# Minibinder design against a Streptomycetaceae NUDIX hydrolase

The target is a NUDIX hydrolase from Streptomycetaceae.

Target sequence: MSDERPAGWLPREEYLRTLPKTTAYTSMYFTDRAGRPVLLKASYTRTDTWQNPGGTMDPGETPWQTAVRETFEETGIVVTGTRPLLLTHFLAAGDDCPYGRIGFLFDGGVLTGHEIDAIVLDPAEHSAWQVRELADWKPDLTPDSFARLTACHTARATGRAGYLESARR

Starting binder sequence: GDDEDDEDFEELLEVFIRQMKAMIEFLESIKKNSKKRFNPKKDANILRNSILRIKYLLKELFKFF

Folding the sequences together gives this model.
Amino acid sequence: MSDERPAGWLPREEYLRTLPKTTAYTSMYFTDRAGRPVLLKASYTRTDTWQNPGGTMDPGETPWQTAVRETFEETGIVVTGTRPLLLTHFLAAGDDCPYGRIGFLFDGGVLTGHEIDAIVLDPAEHSAWQVRELADWKPDLTPDSFARLTACHTARATGRAGYLESARR
Amino acid sequence: GDDEDDEDFEELLEVFIRQMKAMIEFLESIKKNSKKRFNPKKDANILRNSILRIKYLLKELFKFF
Repeated sequence: MSDERPAGWLPREEYLRTLPKTTAYTSMYFTDRAGRPVLLKASYTRTDTWQNPGGTMDPGETPWQTAVRETFEETGIVVTGTRPLLLTHFLAAGDDCPYGRIGFLFDGGVLTGHEIDAIVLDPAEHSAWQVRELADWKPDLTPDSFARLTACHTARATGRAGYLESARR
Repeated sequence: GDDEDDEDFEELLEVFIRQMKAMIEFLESIKKNSKKRFNPKKDANILRNSILRIKYLLKELFKFF
């Protein structure tokens, strides 16, 4: 004897509230003409860290819209057109946050020297920017962050987007 | 002025035009959402930083004149 639940009888709003929640973040991968990644130094964290421009999605935004907006707000860099996704990242829920997070890491492209020199940072959020060879970033990144940076580099070179998961709590 | 200078000027001008378009879009976003509650201090900082970037790009453009 099989049991069937009347799963379809929840009102739409009640049903939507039962769904698990996952947040999304984005970032934008940039290099100079020599293929060297451009990163921003966060002004205040428990560990100062280098990161791509990016942030959490606002309500009603797509990941692409978020990436473009956050990049402009944080650096002034203007990204136009359609650009490839380089990496999808899943960060599992942990002690700090009960929700999983999905990251969309886009290819922001190659910046001219003028675009890099025109970067203006909000010192409350970022204290510096630097351009370095990929390998030279390794000592200043966590292994997880360096793996994501490397995955973005590889995805641009091959034309094939990657997927990574983090289990860190 | 030779071919390399012309290419540098056009590249810089393209960057400047993109920056101006982005600033217009930002201002239009503020206008569209003016009746919603926003953080006006954040918006002012973004606008100020955009002006600083435009000022820098103009200074570089003037080197060609």

Every structure and effect on binding described here comes from computation, not experiment.

## Mutant 1

Asn45→Arg, Ile46→Val and Leu57→Gln yield a binder predicted to grip the target less firmly than the starting design, which remains the template (the best design so far). Arg45 forms a salt bridge with target Asp122, and Val46 touches target Phe72 as well as Glu73. However, polar Gln57 only grazes target Ala118, where leucine packed. That lost nonpolar contact may outweigh the new charge pair.

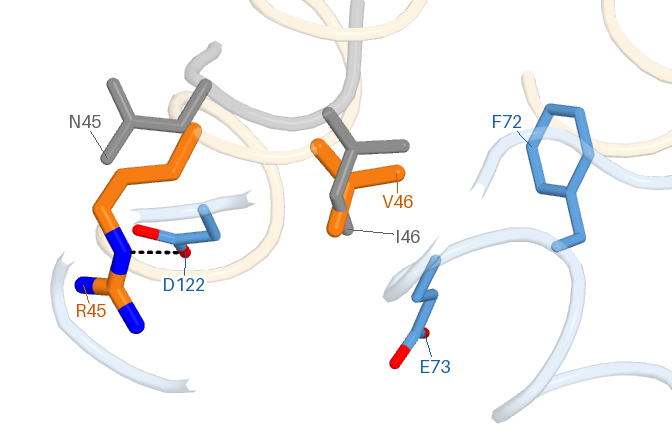
Ile46→Val and Asn45→Arg beside target Phe72, Glu73 and Asp122, with old side chains gray, new ones orange and target residues blue. These views use one predicted model apiece and draw its polar contacts as dashes; the text goes by what most predictions agree on, which may be fewer bonds.

## Mutant 2

According to the prediction, the Phe38→His, Arg53→Tyr, Tyr56→Lys variant binds better than the template, and so replaces it. On helix 2, Arg53 hydrogen-bonded to the backbone of target Thr75. Tyr53 bonds to the Glu115 backbone instead and extends its packing to target Ile77 and Ile119, giving up Val120. Lys56 leaves target Asp117, keeps Ala118 and bonds to the Ile119 backbone. A ring plausibly suits this largely nonpolar patch, though the substitutions are not tested separately. Loop residue 38 makes no lasting contact in either form.

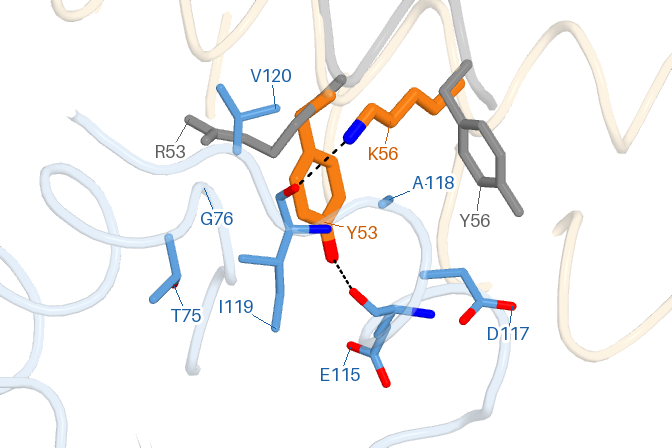
Arg53→Tyr and Tyr56→Lys with target Thr75, Gly76, Glu115 and Asp117 through Val120.

## Mutant 3

After Glu11→Asp, Ala22→Pro and Ile46→Val, the binder is expected to show a large loss in affinity relative to the template. The shorter Asp11 keeps the salt bridge to target Arg33 but no longer reaches Thr112. Positions 22 and 46 retain their partners. Proline lacks the amide hydrogen a helix needs and may distort helix 1, which would explain why binder Asp8 and Arg18 lose hydrogen bonds to the target.

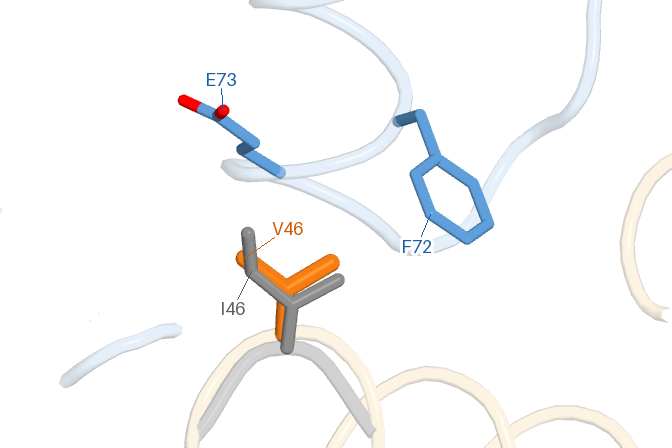
Ile46→Val beside target Phe72 and Glu73.

## Mutant 4

With Val15→Lys, Phe26→Met and Leu57→Thr in place, the modelled binder engages the target worse than the template does, and in a different pose. Lys15 turns packing against target Glu115 into a salt bridge, and Met26 reaches target Val68 and Arg69 besides Phe72. Thr57 loses leucine's hold on target His114 and Ala118, a possible cause, although the shifted pose complicates any attribution.

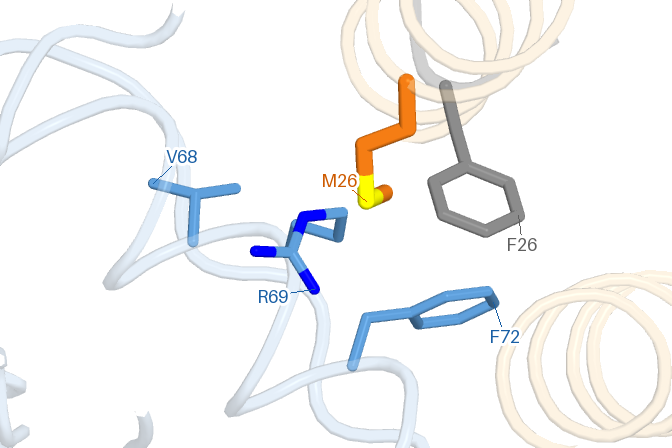
Phe26→Met near target Val68, Arg69 and Phe72, with the old binder laid onto the new pose.

## Mutant 5

Introducing Asp6→Glu, Met23→Ala and Ser50→Ala is predicted to raise binding, and this mutant becomes the template. Positions 6 and 23 have no steady target contact before or after. Ala50 rests on target Phe72 as serine did, while binder Tyr53 shifts its packing from target Thr75 to Glu115. The contacts explain little, but alanine favors helices and may suit an aromatic neighbor better than a hydroxyl does.

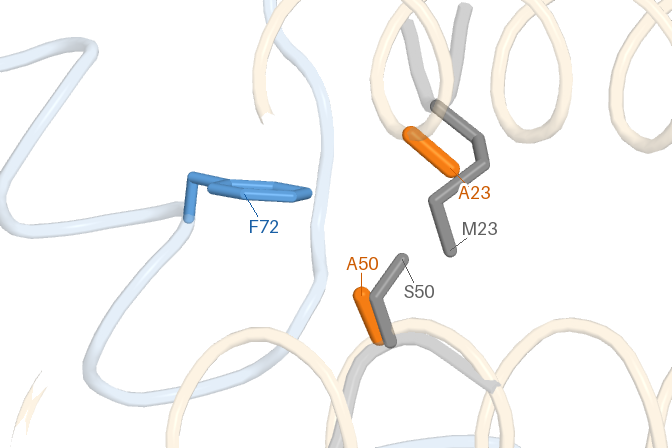
Ser50→Ala and Met23→Ala, shown with target Phe72.

## Mutant 6

Arg18→His, Tyr53→Phe and Glu60→Gln give a binder computed to hold the target far less firmly than the template. His18 still lies against target Val78 and Thr80, but lacks arginine's salt bridge to Glu115 and hydrogen bond to the Val78 backbone. Phe53 keeps the ring packing without the bond to the Glu115 backbone. New hydrogen bonds from Gln60 to target His114 apparently cannot compensate.

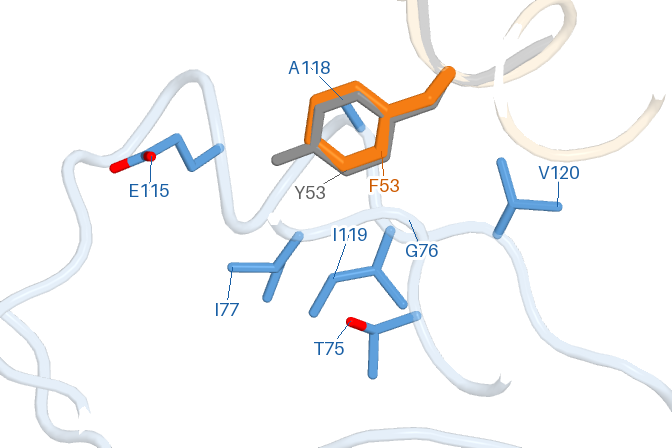
Tyr53→Phe among target Gly76, Ile77, Glu115 and Ala118 through Val120.

## Mutant 7

The Glu11→Tyr, Val15→Glu, Arg18→Lys variant is predicted to bind worse than the template. The pose changes, and all three helix 1 positions lose contact, ending the salt bridges to target Arg33 and Glu115. Glu15 may repel target Glu115, and lysine, though positive, may be unable to reproduce arginine's spread of hydrogen bonds.

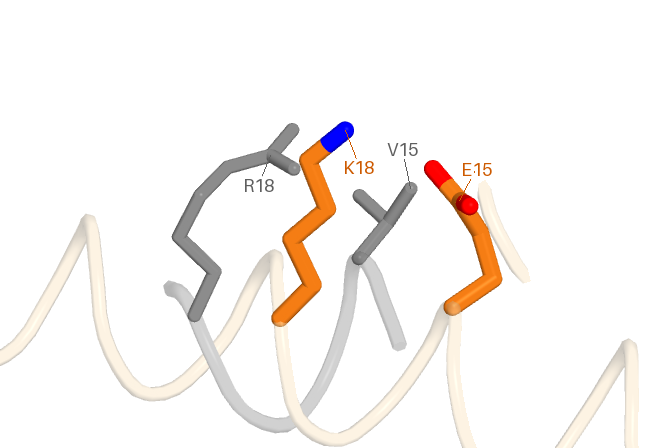
Arg18→Lys and Val15→Glu, with the old binder laid onto the new pose and no target residue near enough to draw.

## Mutant 8

After Asp8→Asn, Val15→Thr and Asn49→Lys, predicted affinity falls below the template's. Asn8 drops aspartate's hydrogen bond to target His114. Thr15 still meets target Glu115, and Lys49 stays on target Val120 while adding a bond to the Glu73 backbone. The lost histidine bond or the greater polarity at position 15 could be responsible.

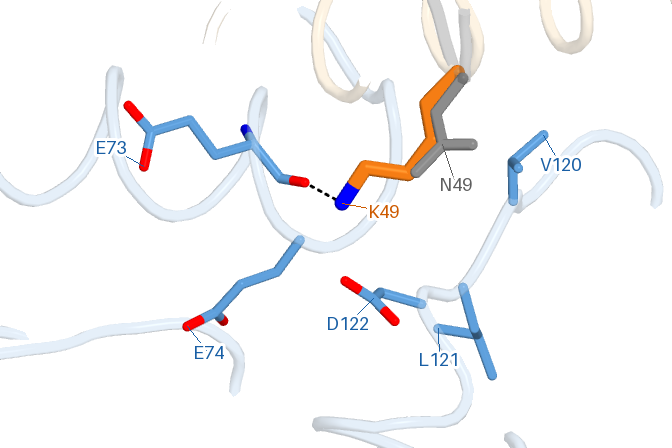
Asn49→Lys near target Glu73, Glu74 and Val120 through Asp122.

## Mutant 9

With Gln19→Met, Lys42→Asn and Tyr53→Phe in place, modelled engagement is far worse than the template's. Met19 loses glutamine's bonds to the backbone of target Gly76 and Val78, and Asn42 reduces a salt bridge with target Glu73 to a hydrogen bond. Phe53 leaves tyrosine's site for target Phe72 and Val78. Binder Glu11 and Arg18 also lose contacts, suggesting that the whole interface slips.

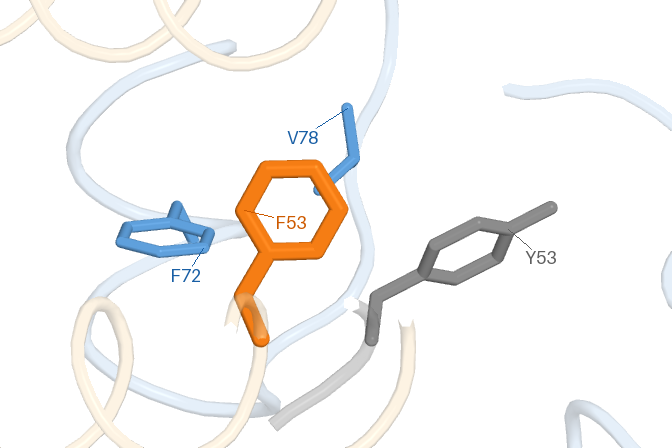
Tyr53→Phe with target Phe72 and Val78, the old binder laid onto the new pose.

## Mutant 10

Introducing Arg18→Gln, Lys56→Leu and Leu57→Met sharply lowers predicted binding. No reliable pose emerges, so the new contacts are unknown. Neutral Gln18 cannot form arginine's salt bridge with target Glu115, and the side chain of Leu56 cannot donate a hydrogen bond to the target Ile119 backbone. Weakening both helices' attachment at once may be the problem.

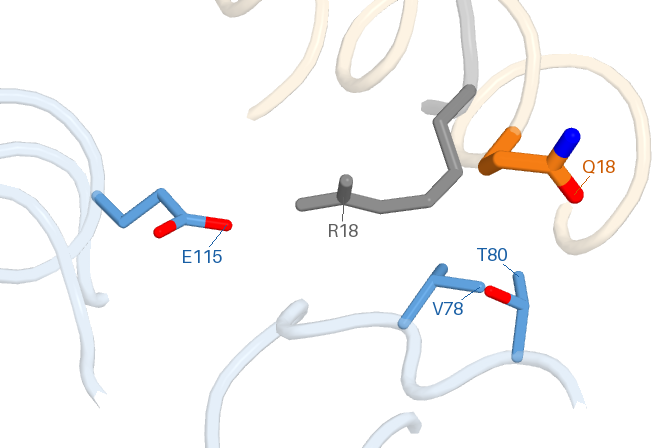
Arg18→Gln, shown with target Val78, Thr80 and Glu115.

## Mutant 11

Glu11→Asp, Asn49→Trp and Tyr53→Trp yield a binder expected to grip far less firmly than the template. Its placement is too uncertain to assign contacts. In the template, Asn49 lies on target Val120 and Tyr53 on neighboring Ala118 and Ile119, so two tryptophans a helical turn apart may overcrowd this stretch.

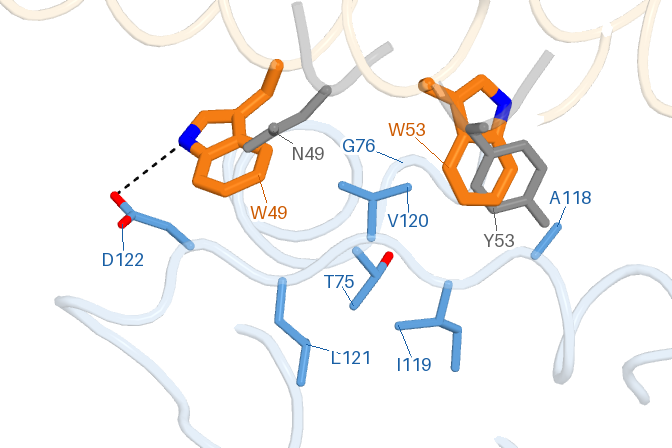
Tyr53→Trp and Asn49→Trp with target Thr75, Gly76 and Ala118 through Asp122.

## Mutant 12

According to the prediction, the Asp8→Tyr, Arg18→Met, Phe26→His variant binds far worse than the template, again with no dependable pose. The original residues held target His114, Glu115 and Phe72, respectively, along the length of helix 1. Met18 keeps a long side chain but has no charge, and His26 is presumably a poorer partner for the target's nonpolar ring.

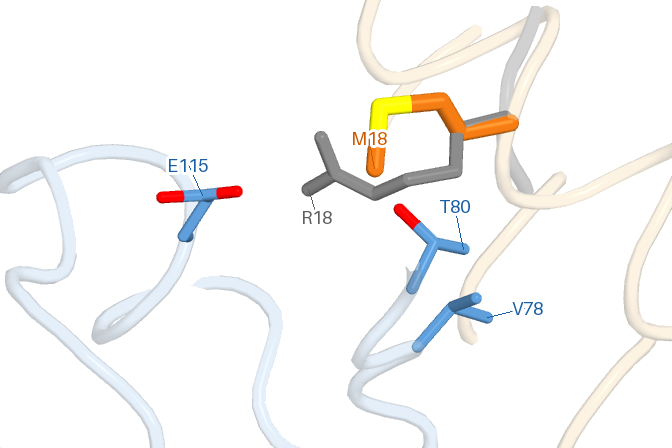
Arg18→Met, shown with target Val78, Thr80 and Glu115.

## Mutant 13

After Ile30→Val, Tyr53→Phe and Lys56→Pro, computed affinity drops far below the template's. Position 30 stays out of contact, and Phe53 packs as tyrosine did, minus the hydrogen bond. Pro56 keeps target Ala118 but loses Val120 and the bond to Ile119. Proline probably disturbs helix 2, and binder Arg18 and Gln19 also lose their bonds to target Val78.

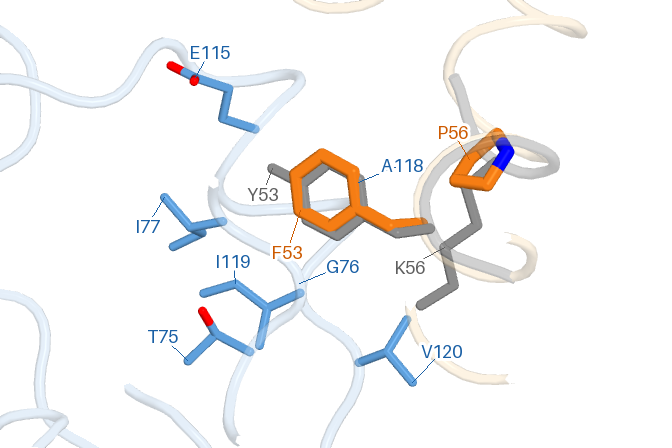
Tyr53→Phe and Lys56→Pro near target Gly76, Ile77, Glu115 and Ala118 through Val120.

## Mutant 14

With Phe26→Val, Lys42→Glu and Ile46→Met in place, the target is predicted to be engaged far worse than by the template. Glu42 puts a negative charge beside target Glu73, where lysine made a salt bridge, so repulsion is a likely contributor. Val26 and Met46 both still touch target Phe72, though valine offers much less surface than phenylalanine.

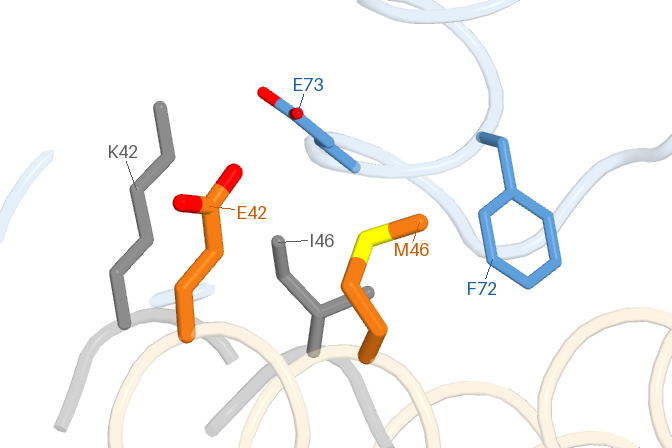
Ile46→Met and Lys42→Glu beside target Phe72 and Glu73.

## Mutant 15

Introducing Val15→Ala, Phe26→Pro and Ile46→Leu greatly lowers computed binding and leaves the pose unresolved. Phe26 and Ile46 both covered target Phe72 in the template. Pro26 removes a ring and probably bends helix 1, while Ala15 offers less to pack against target Glu115.

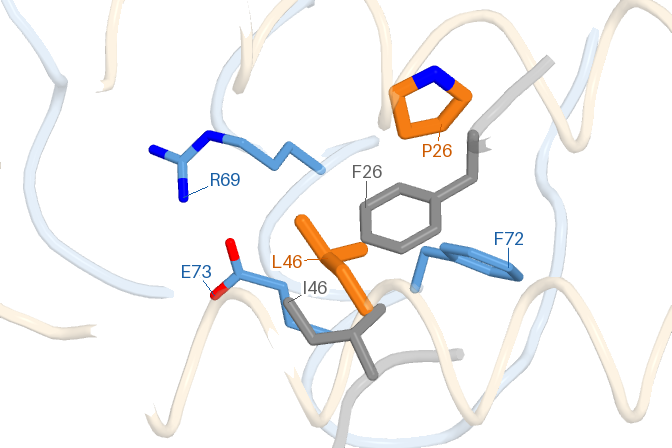
Ile46→Leu and Phe26→Pro with target Arg69, Phe72 and Glu73.

## Mutant 16

Val15→Ile, Gln19→Ser and Asn45→Ile yield a binder predicted to grip more firmly than the template, and all three are carried forward. The larger Ile15 reaches target Thr112 as well as Glu115. Ile45 packs against target Asp122, where asparagine had no steady contact, and binder Ala22 regains target Phe72. Ser19 gives up glutamine's backbone bonds, and binder Tyr53 loses target Glu115. Added packing appears to outweigh those losses, so neither set of hydrogen bonds seems essential.

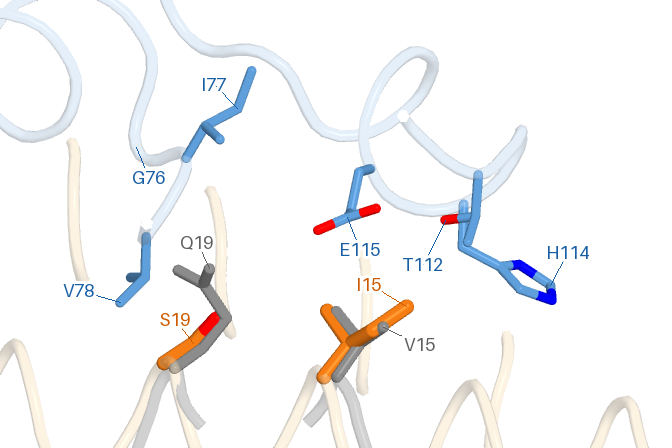
Gln19→Ser and Val15→Ile with target Gly76 through Val78, Thr112, His114 and Glu115.

## Mutant 17

The Arg18→Phe, Tyr53→Lys, Glu60→Lys variant is modelled as binding far worse than the template. Phe18 only brushes target Val78 and loses all of arginine's polar contacts. Lys53 bonds to the backbone of target Gly76 but abandons Ile77 and Ile119. Lys60 gains a salt bridge to target Asp117, apparently too little to offset the changes at 18 and 53.

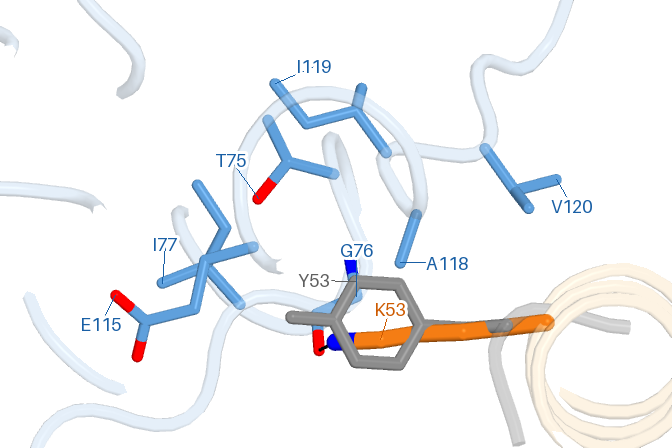
Tyr53→Lys among target Gly76, Ile77 and Ala118 through Val120.

## Mutant 18

After Asp2→Glu, Asp43→Lys and Leu57→Ile, the binder shows roughly the same predicted affinity as the template, which is kept. Positions 2 and 43 remain out of contact. Ile57 packs against target His114 and Ala118 just as leucine did, suggesting that either branched nonpolar residue serves here.

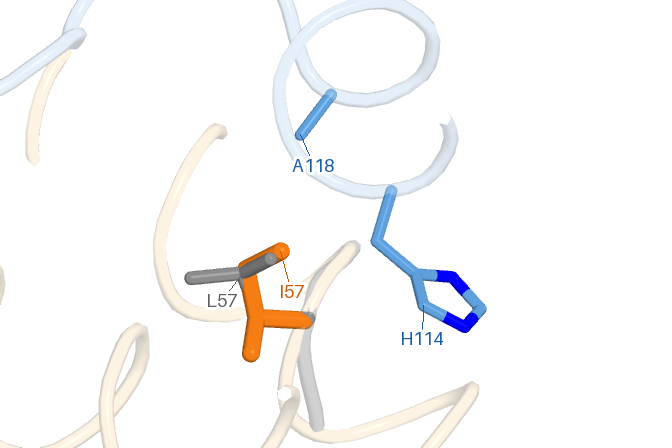
Leu57→Ile beside target His114 and Ala118.

## Mutant 19

With Glu11→Met, Leu12→Phe and Lys42→Arg in place, predicted engagement is worse than the template's. Met11 keeps target Thr112 but forfeits the salt bridge to Arg33. Phe12 takes leucine's place on target His114, and binder Asp8 loses its bond to that histidine. Arg42 pairs with target Glu73 instead of Glu125, lysine's partner in this template, and lies near the like-charged Arg69. Poorer charge matching may explain the decline.

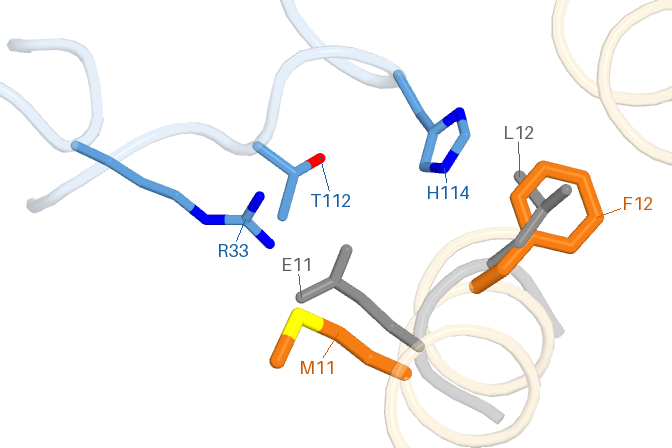
Glu11→Met and Leu12→Phe with target Arg33, Thr112 and His114.

## Final design

Mutant 16 is the best overall, with a confidently modelled interface and far better predicted binding than the start. It carries Asp6→Glu, Val15→Ile, Gln19→Ser, Met23→Ala, Phe38→His, Asn45→Ile, Ser50→Ala, Arg53→Tyr and Tyr56→Lys.

Final sequence: GDDEDEEDFEELLEIFIRSMKAAIEFLESIKKNSKKRHNPKKDAIILRNAILYIKKLLKELFKFF

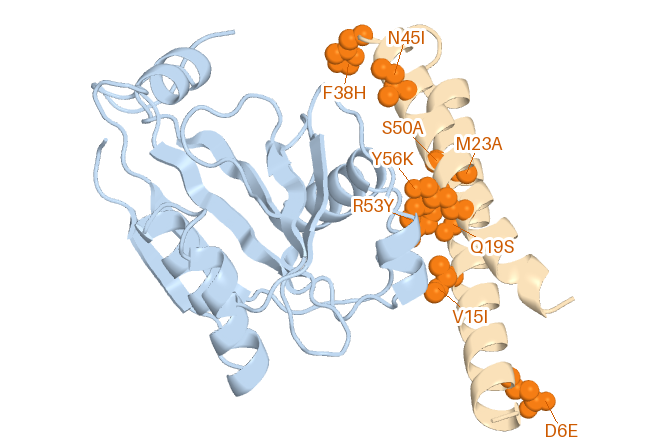
The whole final complex, with the target pale blue, the binder pale orange and side chains that differ from the start as orange spheres.

## What the target wants

Every mutant combines substitutions, so preferences at single positions are inferences. On helix 1, the predictions favor Arg18, which links target Glu115 to the Val78 backbone; every mutant replacing it fares worse. They also favor Glu11 opposite target Arg33, Asp8 and Leu12 at His114, and nonpolar Ile15 against Thr112 and Glu115. Binder Ala22, Phe26, Ile46 and Ala50 give target Phe72 a nonpolar surround.

On helix 2, the predictions favor Tyr53 over target Gly76, Ile77, Ala118 and Ile119, with Lys56 bonding to the Ile119 backbone and leucine or isoleucine at 57. Lys42 complements the nearby target glutamates, Ile45 packs on target Asp122, and binder Asn49 and Leu52 cover target Val120.

The predictions argue against prolines within the helices, an acid at 42, polar residues at 15 or 57, and paired tryptophans at 49 and 53. Even phenylalanine at 53 appears only in much poorer mutants. An added salt bridge does not by itself signal better predicted binding when established contacts are lost elsewhere.